Biochemist: The target is a DUF721 domain-containing protein from the Parcubacteria group, possibly just one domain of it.

Target sequence: MRVCPSLKFNLFMFSSLQKLLPRSIGGLDLNQYFVERQLKKAWQVVLSQKPRLDPKILKPLYLKNGVFFVGCANMCYASELRFQETELCQMINRALQRQAVNKIKFLSY

Starting minibinder: PFSKKELDKLAKISEKIKKELKKGAEMMGDKEIEKAAKEHMKEADEFIKAIKSGEMEGKSKEEVLDAFMNILDAIMN

Computed backbone of the complex, before any changes:
Amino acid sequence: MRVCPSLKFNLFMFSSLQKLLPRSIGGLDLNQYFVERQLKKAWQVVLSQKPRLDPKILKPLYLKNGVFFVGCANMCYASELRFQETELCQMINRALQRQAVNKIKFLSY
Amino acid sequence: PFSKKELDKLAKISEKIKKELKKGAEMMGDKEIEKAAKEHMKEADEFIKAIKSGEMEGKSKEEVLDAFMNILDAIMN
């Protein structure tokens, strides 16, 4: 259960990690790597709650400036999902326990 | 793979994360959070020990990062 102390702890740790994680080590931005790891976990939660989302078609890519980029193999399917953008963002942010995603963009692959 | 210098930097960061886990958990005053934080601090200790023993020097960057990120998963749980 996500109670008030759990939310406070998560916010504290996220803030601390932004300060601690190096922006460059071994050619990697660890802060970005951590954010993307957490985003992919949140995406799995969303997939479990919305079975009509097909993980074979939809691939989580990255988050940049509040925009979550998702690869989509079928652009007609992407057009349908754009009508659900607000709900999807809300579900992702709930799973992340913070307001990280403001918009979703679908990229063809 | 990560160099020895890069692995030592990850170990130093892991020590700082342990301190922040303890500090954050104490601020909350919640027994379940303290228990979870202690488990992640133990994971950090194991990761640091693996670096000091040389175990991580032969592993891929992905393997090392997965072990490191397990320490951090407390944020999302």
């Amino acid at each position: 259960m996500r109670v008030c102390p759990s939310l406070k702890f998560n916010l504290f740790m996220f803030s601390s990690l932004q300060k601690l994680l190096p922006r460059s080590i071994g050619g990697l931005d660890l802060n970005q790597y951590f954010v993307e790891r957490q985003l992919k976990k949140a995406w799995q939660v969303v997939l479990s709650q919305k079975p009509r989302l097909d993980p074979k078609i939809l691939k989580p890519l990255y988050l940049k400036n509040g925009v979550f980029f998702v690869g989509c193999a079928n652009m007609c399917y992407a057009s349908e999902l754009r009508f659900q953008e607000t709900e999807l963002c809300q579900m992702i942010n709930r799973a992340l326990q913070r307001q990280a995603v403001n918009k979703i963009k679908f990229l063809s692959y | 793979p990560f160099s020895k210098k890069e692995l030592d930097k990850l170990a130093k960061i892991s020590e700082k994360i342990k301190k922040e886990l303890k500090k954050g958990a104490e601020m909350m005053g919640d027994k379940e959070i303290e228990k979870a934080a202690k488990e992640h601090m133990k994971e950090a200790d194991e990761f640091i020990k693996a670096i000091k023993s040389g175990e991580m020097e032969g592993k891929s960057k992905e393997e090392v990062l997965d072990a490191f990120m397990n320490i951090l998963d407390a944020i999302m749980n």

Structural biologist: All structures here are computed, and their effects on binding are predictions, not measurements.

Biochemist: What does M76I do in the binder's third helix, where methionine touches target Q38 and L96?

Structural biologist: Predicted binding is about the same, so the starting design stays the incumbent. Isoleucine keeps Q38 and trades L96 for target F14, L17 and F34, apparently an even hydrophobic exchange.

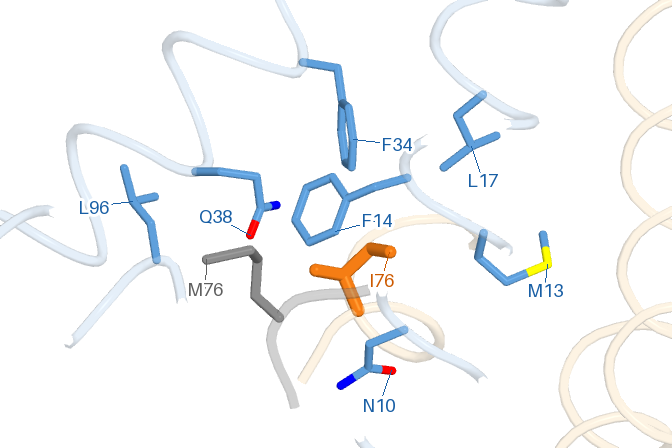
M76I near target F14, L17, F34, Q38 and L96, with the old side chain gray, the new orange and target residues blue. The close-ups each come from a single predicted structure, whose polar contacts are dashed; the discussion ignores those that don't recur across predictions.

Biochemist: And E20L in helix 1? The glutamate rests against target F12, M13 and S16, hydrogen-bonding to the serine.

Structural biologist: It ranks level and isn't kept. Leucine retains M13 and S16 without the hydrogen bond, while binder I13 reaches target L20. Nonpolar contact may offset the loss.

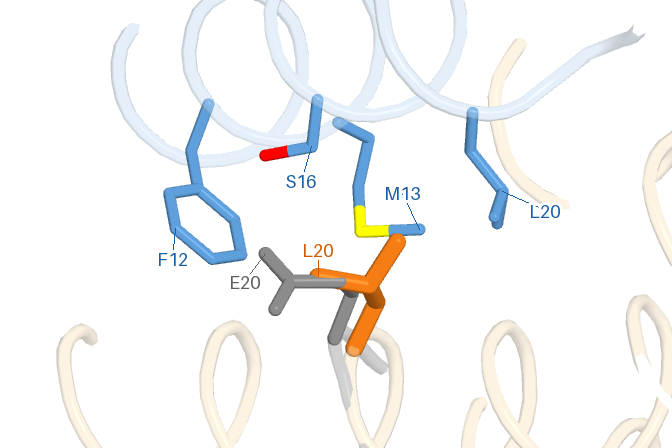
E20L with target F12, M13, S16 and L20.

Biochemist: Binder K23, in the same helix, lies against target F12. What about K23E?

Structural biologist: It is a poorer predicted binder. Glutamate makes no lasting target contact, and binder F68 loses target L30, though binder M76 gains target F14. Lysine's long hydrocarbon stem probably covers F12's ring better.

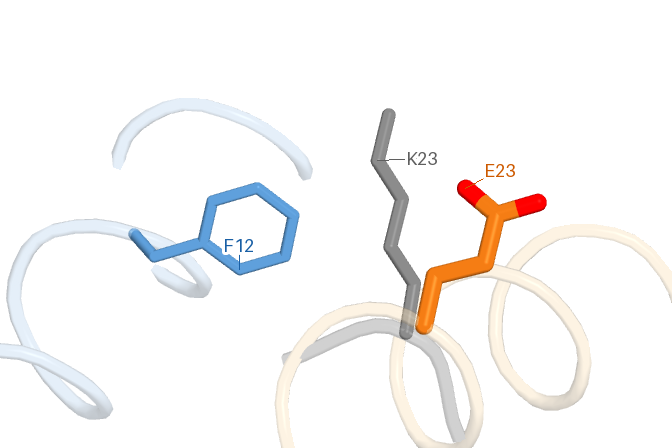
K23E beside target F12.

Biochemist: Take E6S + G24K + M69E + L72Y. Binder E6 contacts target I25 and the G26 backbone, while G24 grazes target F9 and F12. Binder M69 touches target Y33, F34 and R37, and L72 meets target L17 and F34.

Structural biologist: This ranks worse, and the binder shifts. Its S6 loses the G26 hydrogen bond, K24 and Y72 hydrogen-bond to target S16 and N31 respectively, and E69 forms a salt bridge with R37. Polar groups may disturb this largely hydrophobic surface, but no mutation can be singled out.

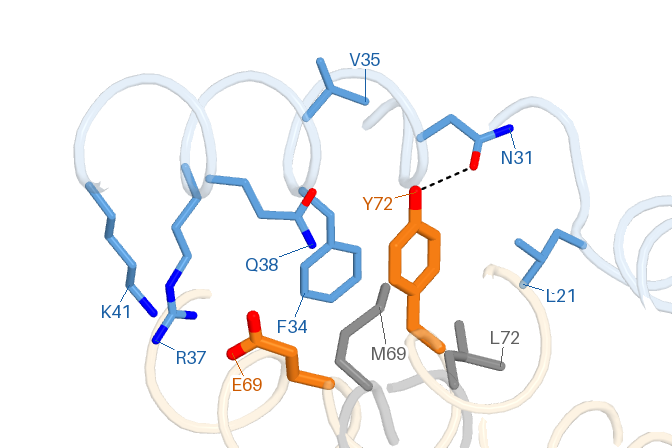
M69E + L72Y with target L21, N31, F34 and R37.

Biochemist: How about E6F + K16N + L21P + G24S? Binder E6 and G24 start as before, K16 touches target L20, and binder L21 touches target M13.

Structural biologist: Predicted binding is far weaker, with no reliable placement of the binder from which to read contacts. Proline could disrupt helix 1, though the other mutations may contribute.

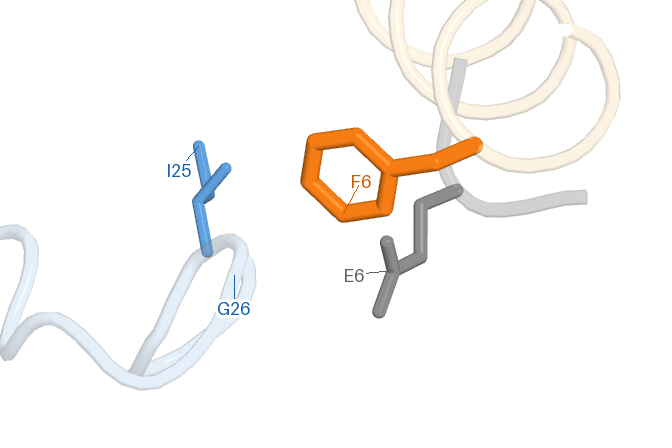
E6F with target I25 and G26.

Biochemist: What happens with E43K, at a helix 2 position without stable target contact?

Structural biologist: It ranks better and becomes the incumbent. Lysine also stays off the target. Binder I75 gains target F9 but loses its backbone hydrogen bond to target N10, while binder M76 trades target Q38 for N10. These shifts don't clearly explain the gain.

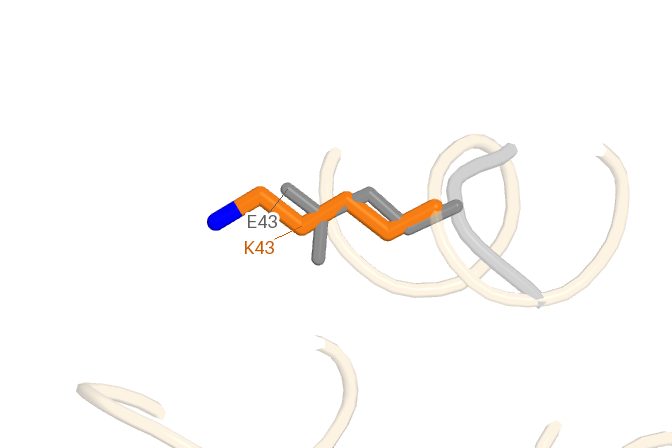
E43K, with no target residue close enough to draw.

Biochemist: Its neighbor also lacks target contact. What does A44L do?

Structural biologist: Predicted binding is stronger, so it joins E43K. Leucine stays clear of the interface, but binder L72 gains target L21, M76 gains target L17, and D73 hydrogen-bonds to target Q38. Contacts with target L30 and F9 are lost. Perhaps leucine adjusts how the binder's helices sit together.

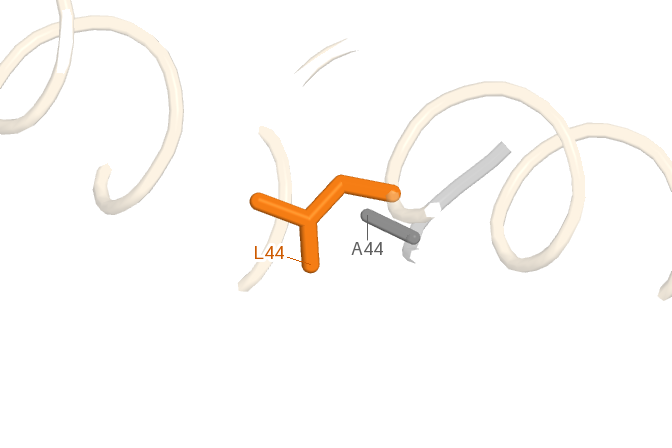
A44L, with no target residue within drawing range.

Biochemist: And E46D, also on helix 2 and off the interface?

Structural biologist: The ranking hardly moves, and E46 stays. Aspartate preserves the charge and likewise misses the target, so there is presumably little to change.

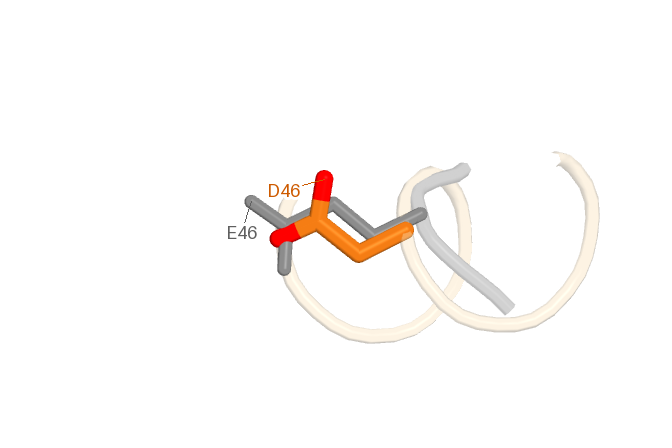
E46D, with no target residue nearby to show.

Biochemist: Binder I33, in that helix, sits against target P5 and F9. How does I33V fare?

Structural biologist: It is predicted to bind about equally and isn't adopted. Valine keeps both contacts, suggesting that the smaller branched side chain suffices.

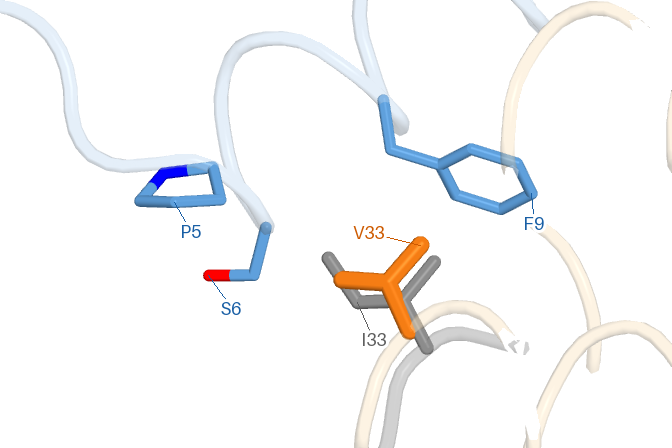
I33V with target P5, S6 and F9.

Biochemist: What about K23I, replacing the lysine on target F12?

Structural biologist: It ranks about the same, leaving lysine in place. Isoleucine maintains the contact that glutamate loses, so covering the ring seems more important than positive charge.

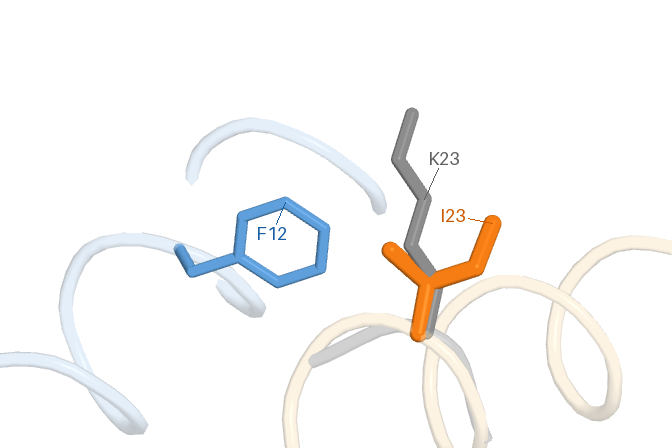
K23I beside target F12.

Biochemist: Consider L21M + K23P + M28I + M76F. Binder L21 touches target M13, K23 touches target F12, and M28 meets target P5, K8 and F9. Binder M76 now contacts target N10, M13, F14, L17 and F34.

Structural biologist: That candidate is predicted to bind worse. Binder M21 adds F9, and I28 and F76 keep the same side-chain partners, but P23 leaves F12. Losing that contact and straining the helix with proline are plausible causes, though neither is isolated.

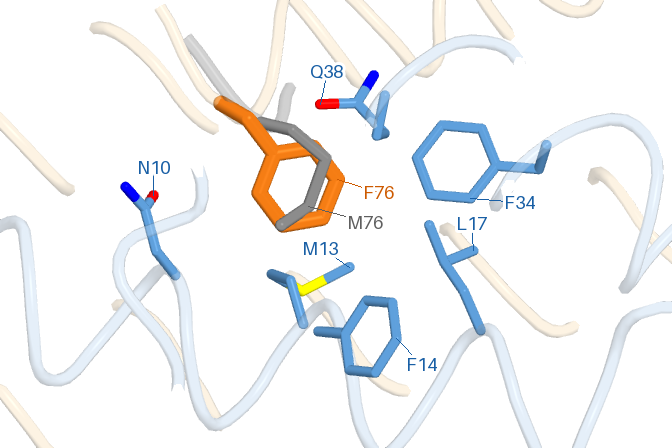
M76F with target N10, M13, F14, L17 and F34.

Biochemist: And A36S + S53K + L65A + N77Q? Only binder L65, in helix 3, has steady target contacts, with L28 and L30.

Structural biologist: This is a better predicted binder, and all four mutations carry forward. Binder S36 and K53 stay off the target, while A65 and Q77 only brush it. Binder D66 gains a hydrogen bond to target Y33 and F68 regains target L30, although D73 loses its salt bridge to target K41. Alanine might let helix 3 settle differently, but the credit belongs to the combination.

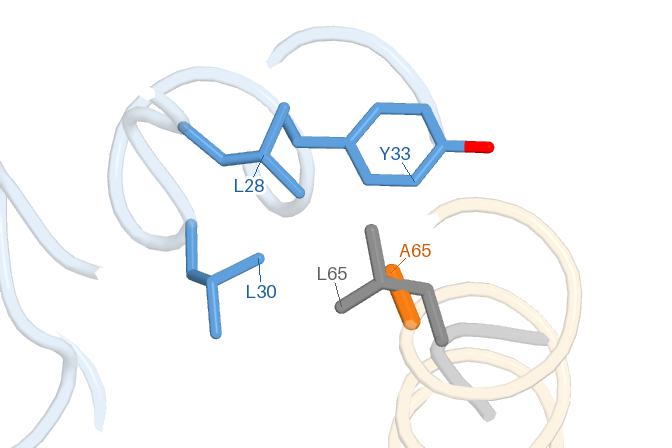
L65A with target L28, L30 and Y33.

Biochemist: What of E20I + I33L + F68M + D73E? Binder E20 contacts target F12, M13 and S16, and I33 touches target P5 and F9. Binder F68 lies on target L21 and L30, while D73 bonds with target R37 and Q38.

Structural biologist: Predicted binding weakens. Binder E73 forms salt bridges with target R37 and K41 but drops Q38. Binder I20 adds target L20 without the S16 hydrogen bond, L33 loses P5, and M68 scarcely reaches either leucine. Thinner hydrophobic packing may outweigh the added salt bridge.

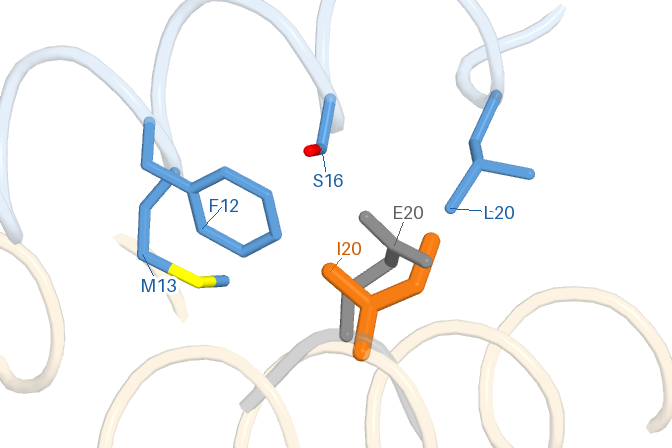
E20I with target F12, M13, S16 and L20.

Biochemist: Then D30F + K61H + N70Q + D73Y? Binder D30 grazes target P5, and K61 hydrogen-bonds to the target's G26 backbone. Binder N70 and D73 both bond with target R37, and D73 also with Q38.

Structural biologist: It ranks far worse. Binder F30 rests on P5, but H61 loses the hydrogen bond, Q70 disengages, and Y73 merely leans on R37. Binder D66 also loses its bonds to target Y33 and R37. Stripping that arginine of polar partners probably hurts, although the mutations' effects can't be separated.

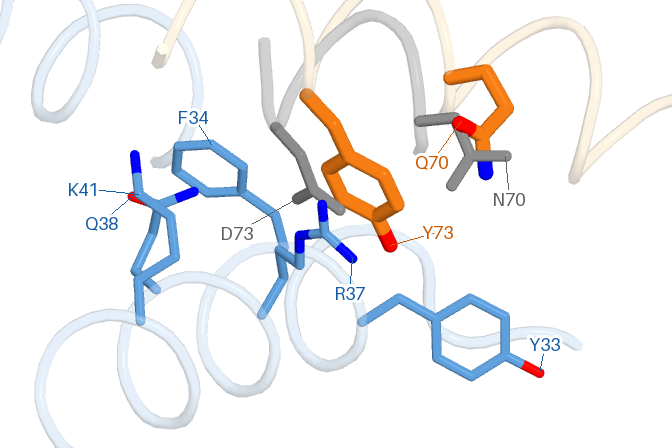
D73Y + N70Q with target Y33, R37, Q38 and K41.

Biochemist: Binder K16 touches target L20. What does K16M do?

Structural biologist: Predicted binding is essentially unchanged, so lysine stays. Methionine touches the same leucine, suggesting that either long side chain supplies enough nonpolar surface.

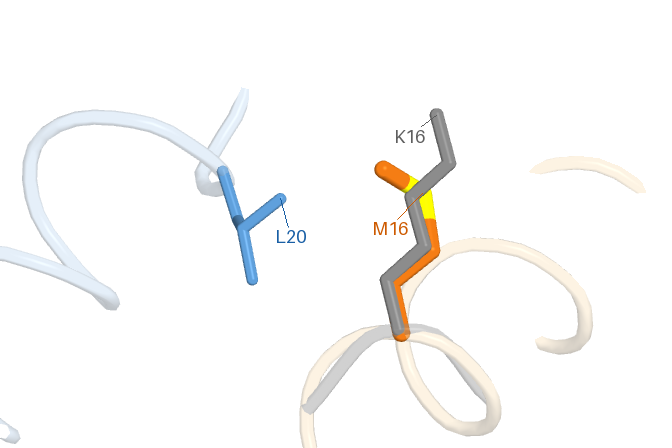
K16M beside target L20.

Biochemist: And M69V, where the binder's methionine spans target L30, Y33, F34 and R37?

Structural biologist: It is predicted to bind worse. Valine keeps three partners but misses L30, and binder D73 loses its hydrogen bond to target Q38. A short, branched side chain probably fills this site less well, and valine is also less suited to helices.

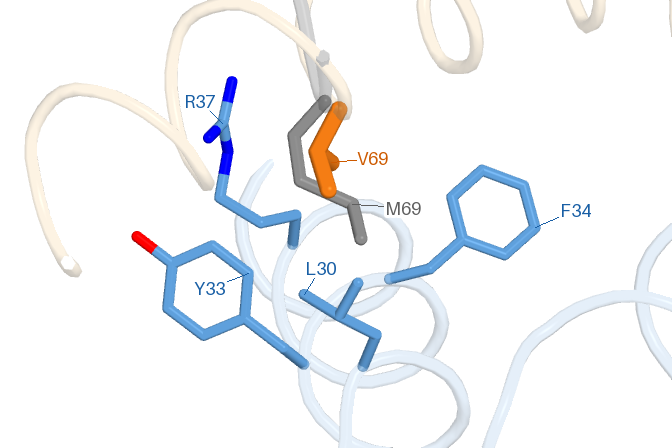
M69V with target L30, Y33, F34 and R37.

Biochemist: Which design comes out best overall?

Structural biologist: The incumbent, carrying A36S + E43K + A44L + S53K + L65A + N77Q. It ranks far better than the start, with a confidently predicted interface.

Final sequence: PFSKKELDKLAKISEKIKKELKKGAEMMGDKEIEKSAKEHMKKLDEFIKAIKKGEMEGKSKEEVADAFMNILDAIMQ

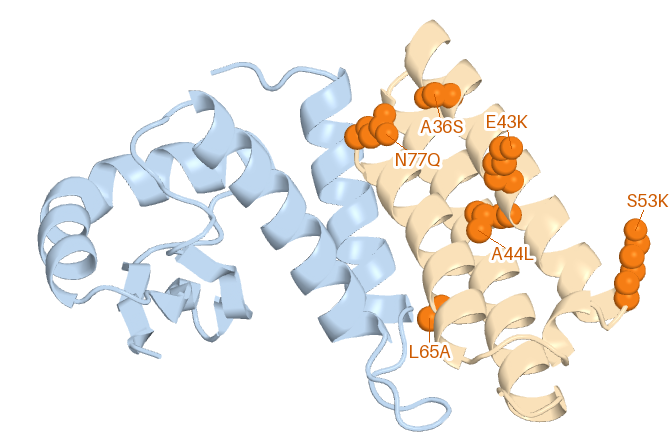
The final complex, with the target pale blue, the binder pale orange and side chains differing from the start as orange spheres.

Biochemist: So what does this target want from a binder?

Structural biologist: The predictions favor broad hydrophobic coverage from helices 1 and 3. In helix 3, binder F68, M69, L72, I75 and M76 cover target M13, F14, L17, L21, L30, Y33 and F34. Position 69 prefers methionine to valine, while 76 tolerates isoleucine. At the other helix, binder L10, I13, I17 and L21 supply nonpolar contacts, and positions 16 and 23 accept lysine or a hydrophobic side chain against target L20 and F12. Binder M28 and a branched residue at 33 cover target P5 and F9.

The favored designs also keep polar partners: binder D66, N70 and D73 around target R37, and E6 and K61 at the target's G26 backbone. Away from the interface, binder K43 and L44 each improve the ranking, apparently indirectly.

The predictions argue against glutamate at 23 and valine at 69. More tentatively, since the evidence comes from combined mutations, they disfavor proline in helix 1, losing the aromatic ring at 68, and removing R37's acidic partners.